Nanobody design against bacterial chorismate mutase

Target, bacterial chorismate mutase: MPQETAPAGDAVPEDLWRLRRSIDNIDAALVHMLAERFRVTREVGVLKAVHRLPPVDVSREEAQVAKLRGMADRAGLDADFAEDFIRRVMAEVVRQHGEIAAERRGS

Starting nanobody, numbered sequentially along the chain: EVKLVESGGGLVQPGGSLRLSCAASGSILNYLTIGWYRQTPGKQRDLVADILGSGLKLYGDSVKGRFTISRDNTKNTVYLQMNSLKPEDTAVYYCYGLTLSLKGYWGQGTQVTVSS

In silico complex, binder last:
Amino acid sequence: MPQETAPAGDAVPEDLWRLRRSIDNIDAALVHMLAERFRVTREVGVLKAVHRLPPVDVSREEAQVAKLRGMADRAGLDADFAEDFIRRVMAEVVRQHGEIAAERRGS
Amino acid sequence: EVKLVESGGGLVQPGGSLRLSCAASGSILNYLTIGWYRQTPGKQRDLVADILGSGLKLYGDSVKGRFTISRDNTKNTVYLQMNSLKPEDTAVYYCYGLTLSLKGYWGQGTQVTVSS
């Protein structure tokens, strides 16, 4: 059976091409959701700075990790991987919250 | 270059009103927060009011209920409506913007004097 491909150049099996296109669409969704999450957490950072709350809240972070592990288990995603991912995201959030607080104090 | 320009300050009697304006270079939608601080001689700048990108508004305790922050996205301007002014509101009022790149910028300030 001739293989239909969307791109010029290399011929790939149709099933592989379709899976790769699906991955590309999922990647776009992941980037947008992460960007939106950071948009919201930056506003949290402003609120923390206004109320003089610390950037780090260990109790809140551990509660979020526990919730995320449960969601990962239900979705068939490796919970240890999910935890590593969200802790990296939270570390960047904390870094941004520290920068927001510093910029407002240097005012 | 980011530039914030205040206007609308002046002398007003107690109980009076003033409206301050802060004109931003570029779109105010590029700000994480933009708002107003005030300073009296020998003291640190205190938060008066902020408006966040989401539209959430924050006020200092001493001005809550008397001052209102708003924005006009088409004019890239943030306003501070100050009602029921008191002598303790006398200060230099500064526009402050924190951009989405997390860099802070100050205007030059505008004097508000509340005196009989």

All structures and binding changes here are computational predictions, not experimental observations.

Engineered into the starting nanobody, G53Y/L98M/L100F is predicted to tighten binding. In CDR3, F100 lies against the target's R39 and R42, where leucine only grazed R42, and M98 keeps the contacts with I100 and E103. In CDR2, Y53 retains a backbone hydrogen bond to target E43 and also reaches R39. Aromatic rings pair well with arginine, which may explain the gain. This variant becomes the reference.

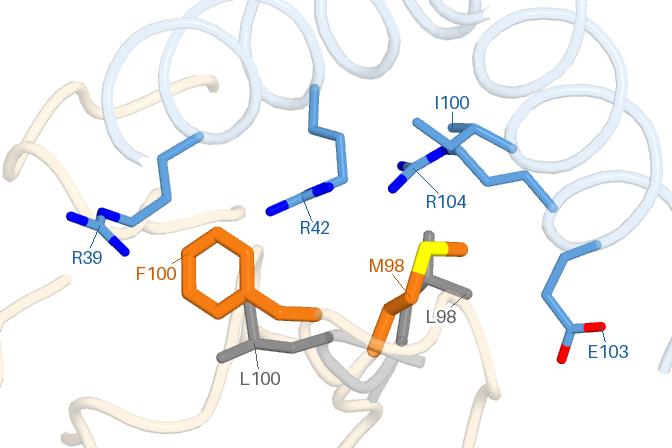
L98M/L100F near target R39, R42, I100 and E103, with old side chains gray, new ones orange and target residues blue. Only one of the repeated predictions is pictured each time, with dashes for its possible hydrogen bonds; the text counts only contacts that most of the models share.

Next to the reference, the S54N/L56F/L58F variant is predicted to bind far worse. It has no reliable pose, so its contacts cannot be read. In the reference, S54 hydrogen bonds to target E43, while L56 and L58 cover the target's L47, with L58 also meeting V50. Two rings may crowd this patch.

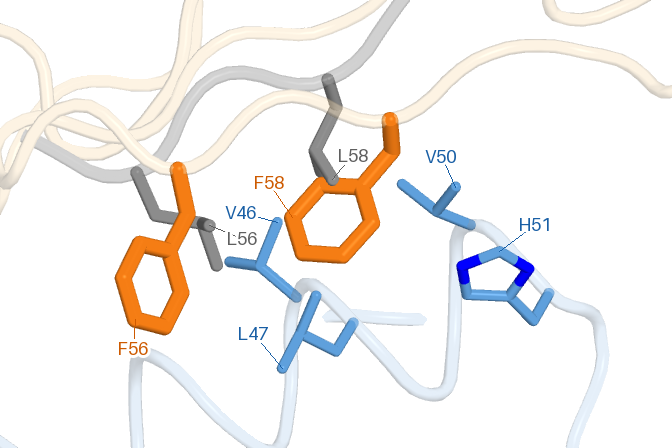
L56F/L58F beside target V46, L47, V50 and H51.

With T33Y/L52M/L58W, the binder is expected to bind less tightly. Y33 in CDR1 stays on target V46, M52 trades E43 for the target's L47, and W58 keeps only V50. Binder F100 gains a backbone hydrogen bond to target R42, but bonds to R104 and E103 disappear, as does framework packing on V50. The added bulk may shift the whole nanobody.

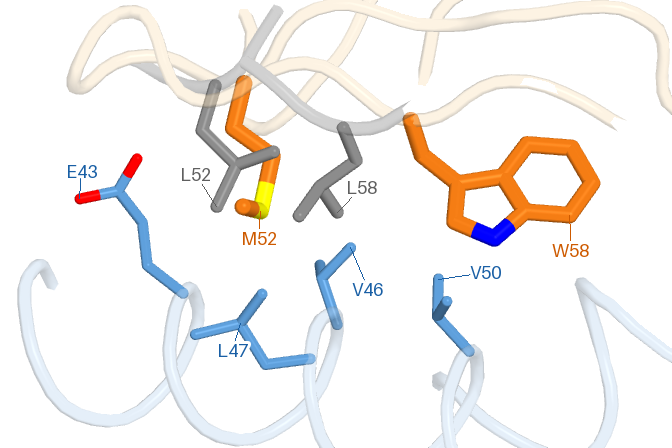
L52M/L58W beside target E43, V46, L47 and V50.

The model says L58F/Y96W/F100N/L102Y weakens the interface. W96 and Y102 add hydrogen bonds to target S107 and Q96, respectively. However, F58 loses target V50, and the small, polar N100 leaves R39 and R42. The lost packing seems to outweigh the new bonds.

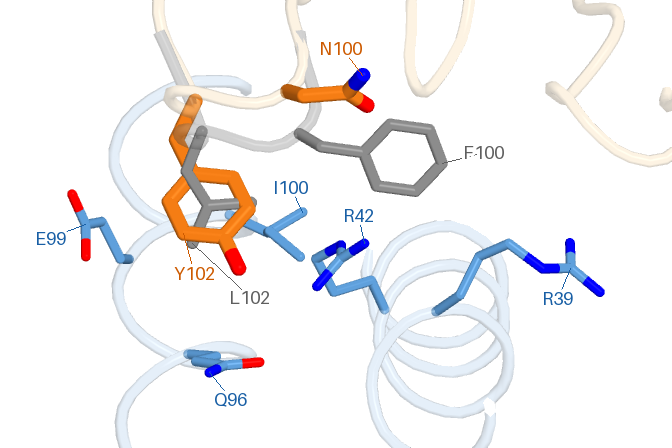
F100N/L102Y near target R39, R42, Q96, E99 and I100.

Our model estimates that L32N/F100E/K103H/G104R diminishes binding. E100 forms salt bridges with target R39 and R42, R104 of the binder forms one with target E103, and H103 makes no lasting contact. N32 bonds to the target's R39 backbone but gives up leucine's packing on E43 and V46, and binder L52 also loses V46. Exposed salt bridges compete with water and may not repay the lost nonpolar contact.

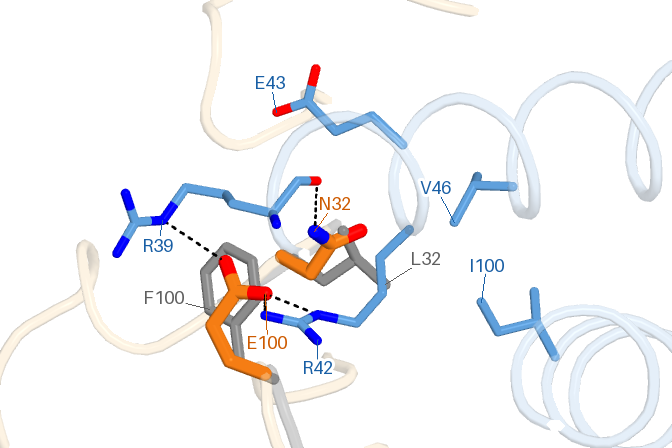
L32N/F100E near target R39, R42, E43 and V46.

Introduced into the reference, L56I/L102I is predicted to tighten binding. Both isoleucines keep the old partners: the target's L47 for I56, and R42, Q96, E99 and I100 for I102. Nearby, binder L52 now reaches the target's L47, and F100 gains a backbone hydrogen bond to R42. Branching closer to the backbone may improve the fit without adding volume. This variant is the new reference.

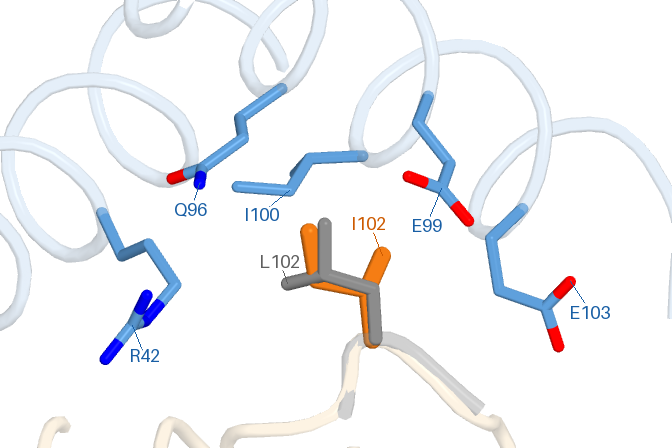
L102I among target R42, Q96, E99 and I100.

Compared with the reference, the L52Y/L58P/Y96R/I102L variant is predicted to bind far worse. Y52 and L102 keep their partners, but P58 abandons the target's L47 and V50, and other binder contacts with that pair fall away, as does the F100 backbone bond. R96 forms a salt bridge with target E103 but sits close to the like-charged R104. Both the uncovered hydrophobic patch and the repulsion could contribute.

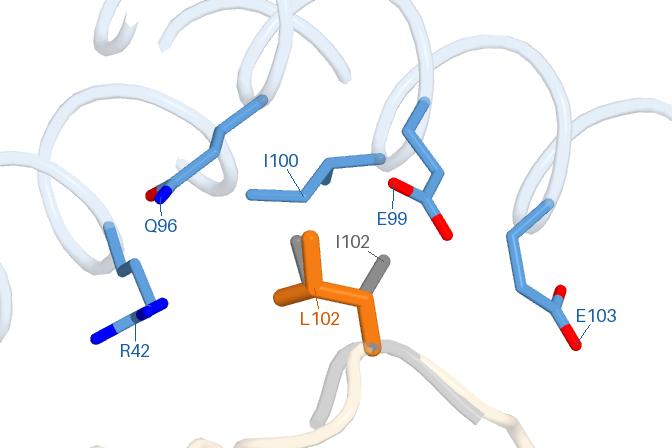
I102L among target R42, Q96, E99 and I100.

With L52F/L58F/M98E/K103Y, the binder is expected to bind much less tightly. No dependable pose emerges. The rings may overfill the space that L52 and L58 occupy along the target's E43 to V50 stretch, and E98 would put a negative charge where methionine meets target I100 and the acidic E103.

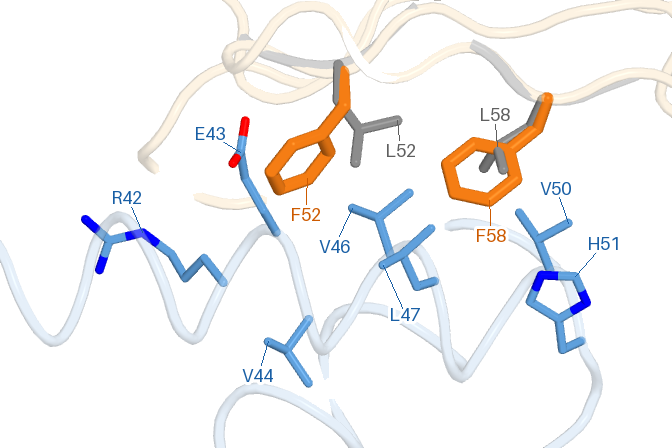
L52F/L58F laid onto the reference pose, near target E43, V46, L47 and V50.

The model says L52Y/G104T weakens the interface. Y52 keeps leucine's partners, target E43, V46 and L47, while T104 adds a hydrogen bond to E103 and packs against E103 and S107. Yet binder Y53 loses its bond to target E43, I56 leaves the target's L47, and the framework leaves V50. The losses cluster around CDR2, suggesting that the larger ring displaces its neighbors.

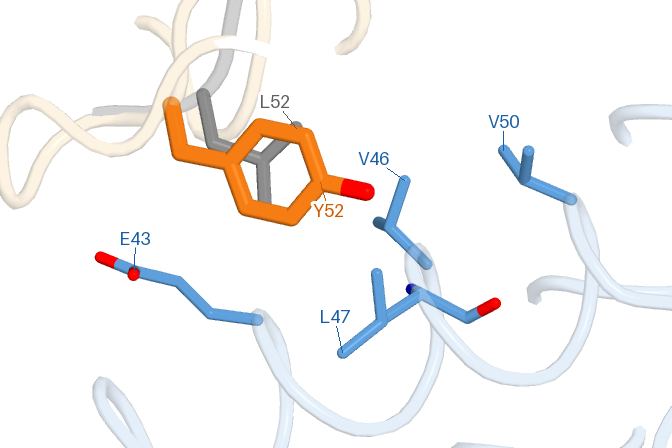
L52Y beside target E43, V46, L47 and V50.

Our model estimates that Y31F/L58I/M98Q/I102L diminishes binding. Binder position 31 stays off the target, the other edited residues keep their partners, and L32 even gains target I100. The contacts do not explain the drop, though polar Q98 may suit target I100 less well than methionine does.

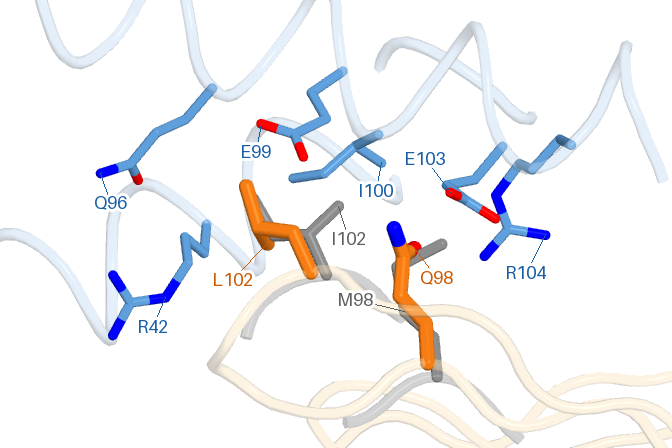
M98Q/I102L near target R42, Q96, E99, I100 and E103.

Built into the reference, D50E/Y53E/Y96I is predicted to leave binding about the same. E50 maintains the salt bridge with target R104. E53 keeps the backbone bond to target E43, despite bringing like charges together, and I96 loses only tyrosine's faint contact with E103 and R104. The main interactions survive, and the reference is unchanged.

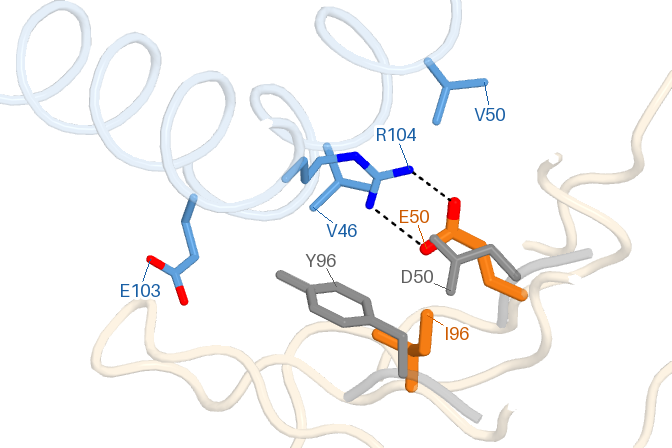
D50E/Y96I near target V46, V50, E103 and R104.

Next to the reference, the L52W/Y53K/K103N/G104Y variant is predicted to bind far worse. The model cannot place it with confidence. Large rings replace both the leucine on target V46 and the glycine whose backbone bonds to target E103, so crowding at either site is plausible.

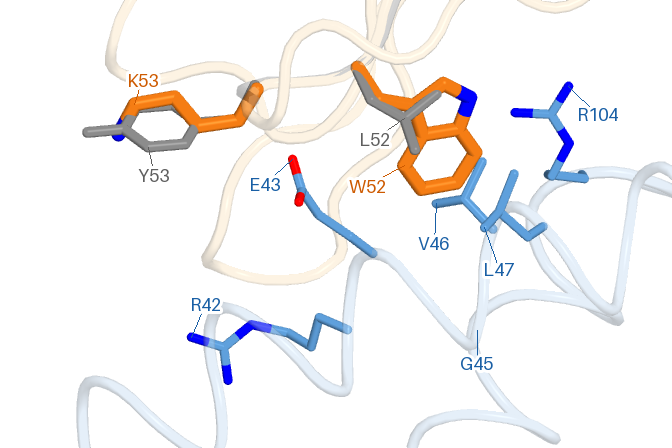
L52W/Y53K laid onto the reference pose, near target R42, E43, V46 and L47.

With L32W/L52I/Y53N/Y96G, the binder is expected to bind much less tightly. Its pose is also uncertain. The edits reshape both leucines that share target E43 and V46, and glycine at binder position 96 could loosen the base of CDR3, but these effects cannot be separated.

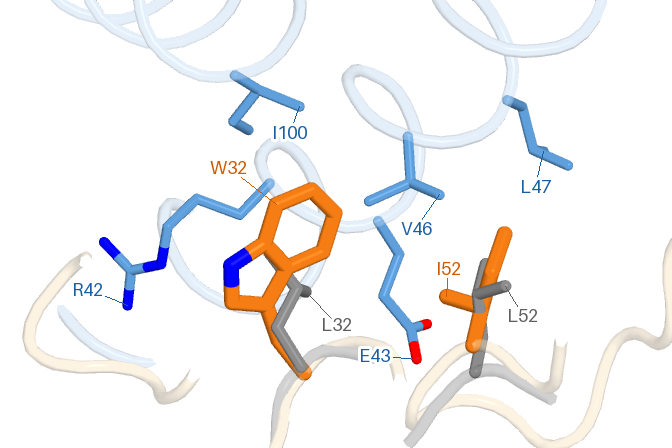
L32W/L52I laid onto the reference pose, near target R42, E43, V46 and L47.

The model says L32R/T33I/I102Y greatly weakens the interface. There is no trustworthy pose to inspect. R32 would put a positive charge beside target R42 and remove a leucine from V46, while I33 and Y102 add bulk at existing contacts.

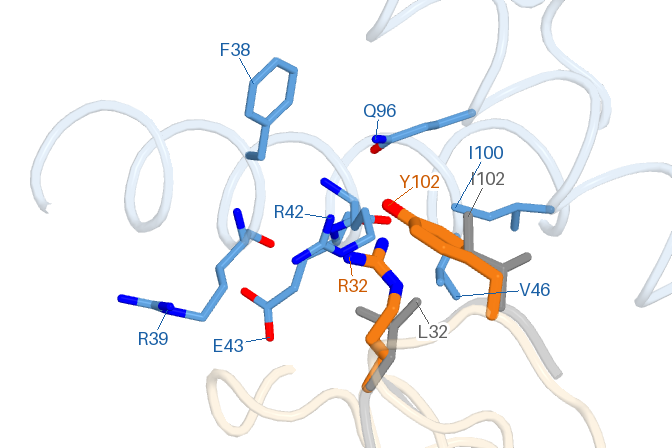
L32R/I102Y laid onto the reference pose, near target R39, R42, V46 and Q96.

Our model estimates that L29S/T33A/L58Y/G104S boosts binding. Y58 moves from the target's L47 and V50 to V50 and H51. S104 keeps the backbone bond to target E103 and adds another hydrogen bond and packing there. S29 remains off the target, and A33 only brushes V46 and R104. Binder Y96 now packs against target R104, although Y37 loses its bond to it. The new contacts may drive the gain, or the smaller A33 may ease the fit. This variant becomes the reference.

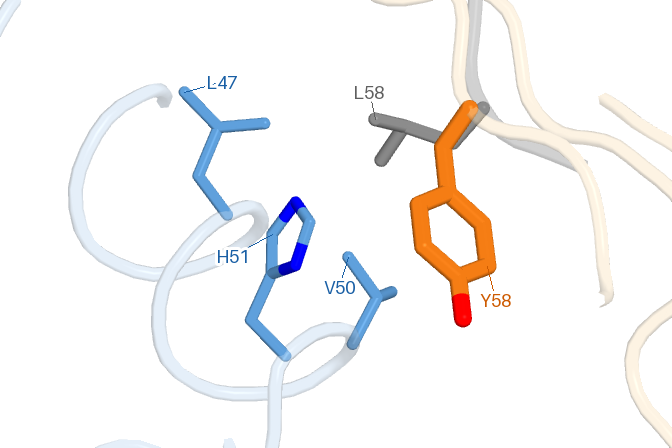
L58Y beside target L47, V50 and H51.

Engineered into the reference, Y58N/F100R/I102M/S104Q is predicted to loosen binding greatly. No convincing pose is found. The edits remove the ring from target V50 and H51, set an arginine against R39 and R42, and lengthen the side chains facing I100 and E103. Lost packing and charge repulsion are plausible causes.

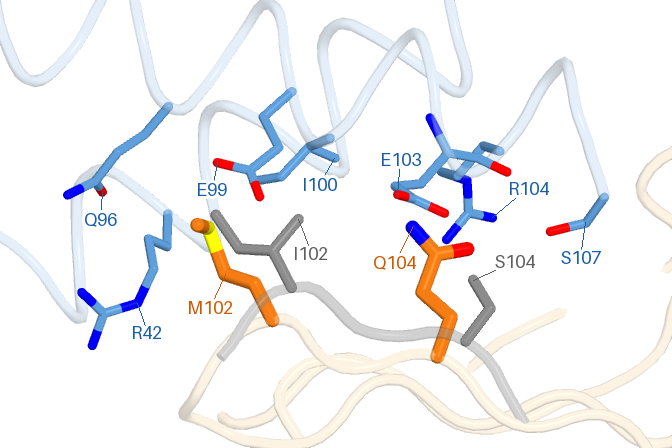
I102M/S104Q near target R42, Q96, E99, I100 and E103.

The best design is therefore the L29S/T33A/L58Y/G104S variant, which also carries G53Y/L98M/L100F and L56I/L102I. It is predicted to bind far better than the starting nanobody, with a confidently modelled interface.

Final sequence: EVKLVESGGGLVQPGGSLRLSCAASGSISNYLAIGWYRQTPGKQRDLVADILYSGIKYYGDSVKGRFTISRDNTKNTVYLQMNSLKPEDTAVYYCYGMTFSIKSYWGQGTQVTVSS

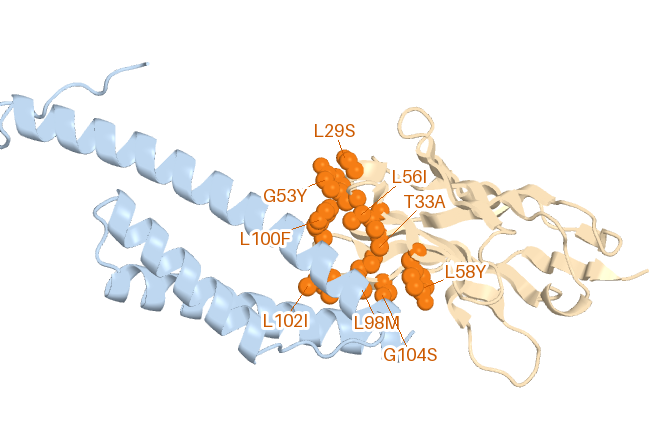
The final complex, with the target pale blue, the binder pale orange and side chains that differ from the start as orange spheres.

The predictions favor close, mostly nonpolar packing on two helical stretches of this target, though edits always came in groups, so individual preferences are inferences. Along the target's R39 to H51 stretch, they favor leucines at binder positions 32 and 52 over V46, isoleucine at 56 on the target's L47, tyrosine at 58 on V50 and H51, and phenylalanine at 100 against R39 and R42. Along Q96 to R104, they favor methionine at 98 and isoleucine at 102 around target I100.

The favored polar contacts are hydrogen bonds from binder positions 53 and 54 to target E43, a small serine at 104 bonding to E103, and an acid at 50 pairing with target R104. The predictions argue against larger side chains at binder positions 32 and 52, positive charge beside the target's arginines, and trading hydrophobic packing for extra salt bridges or hydrogen bonds.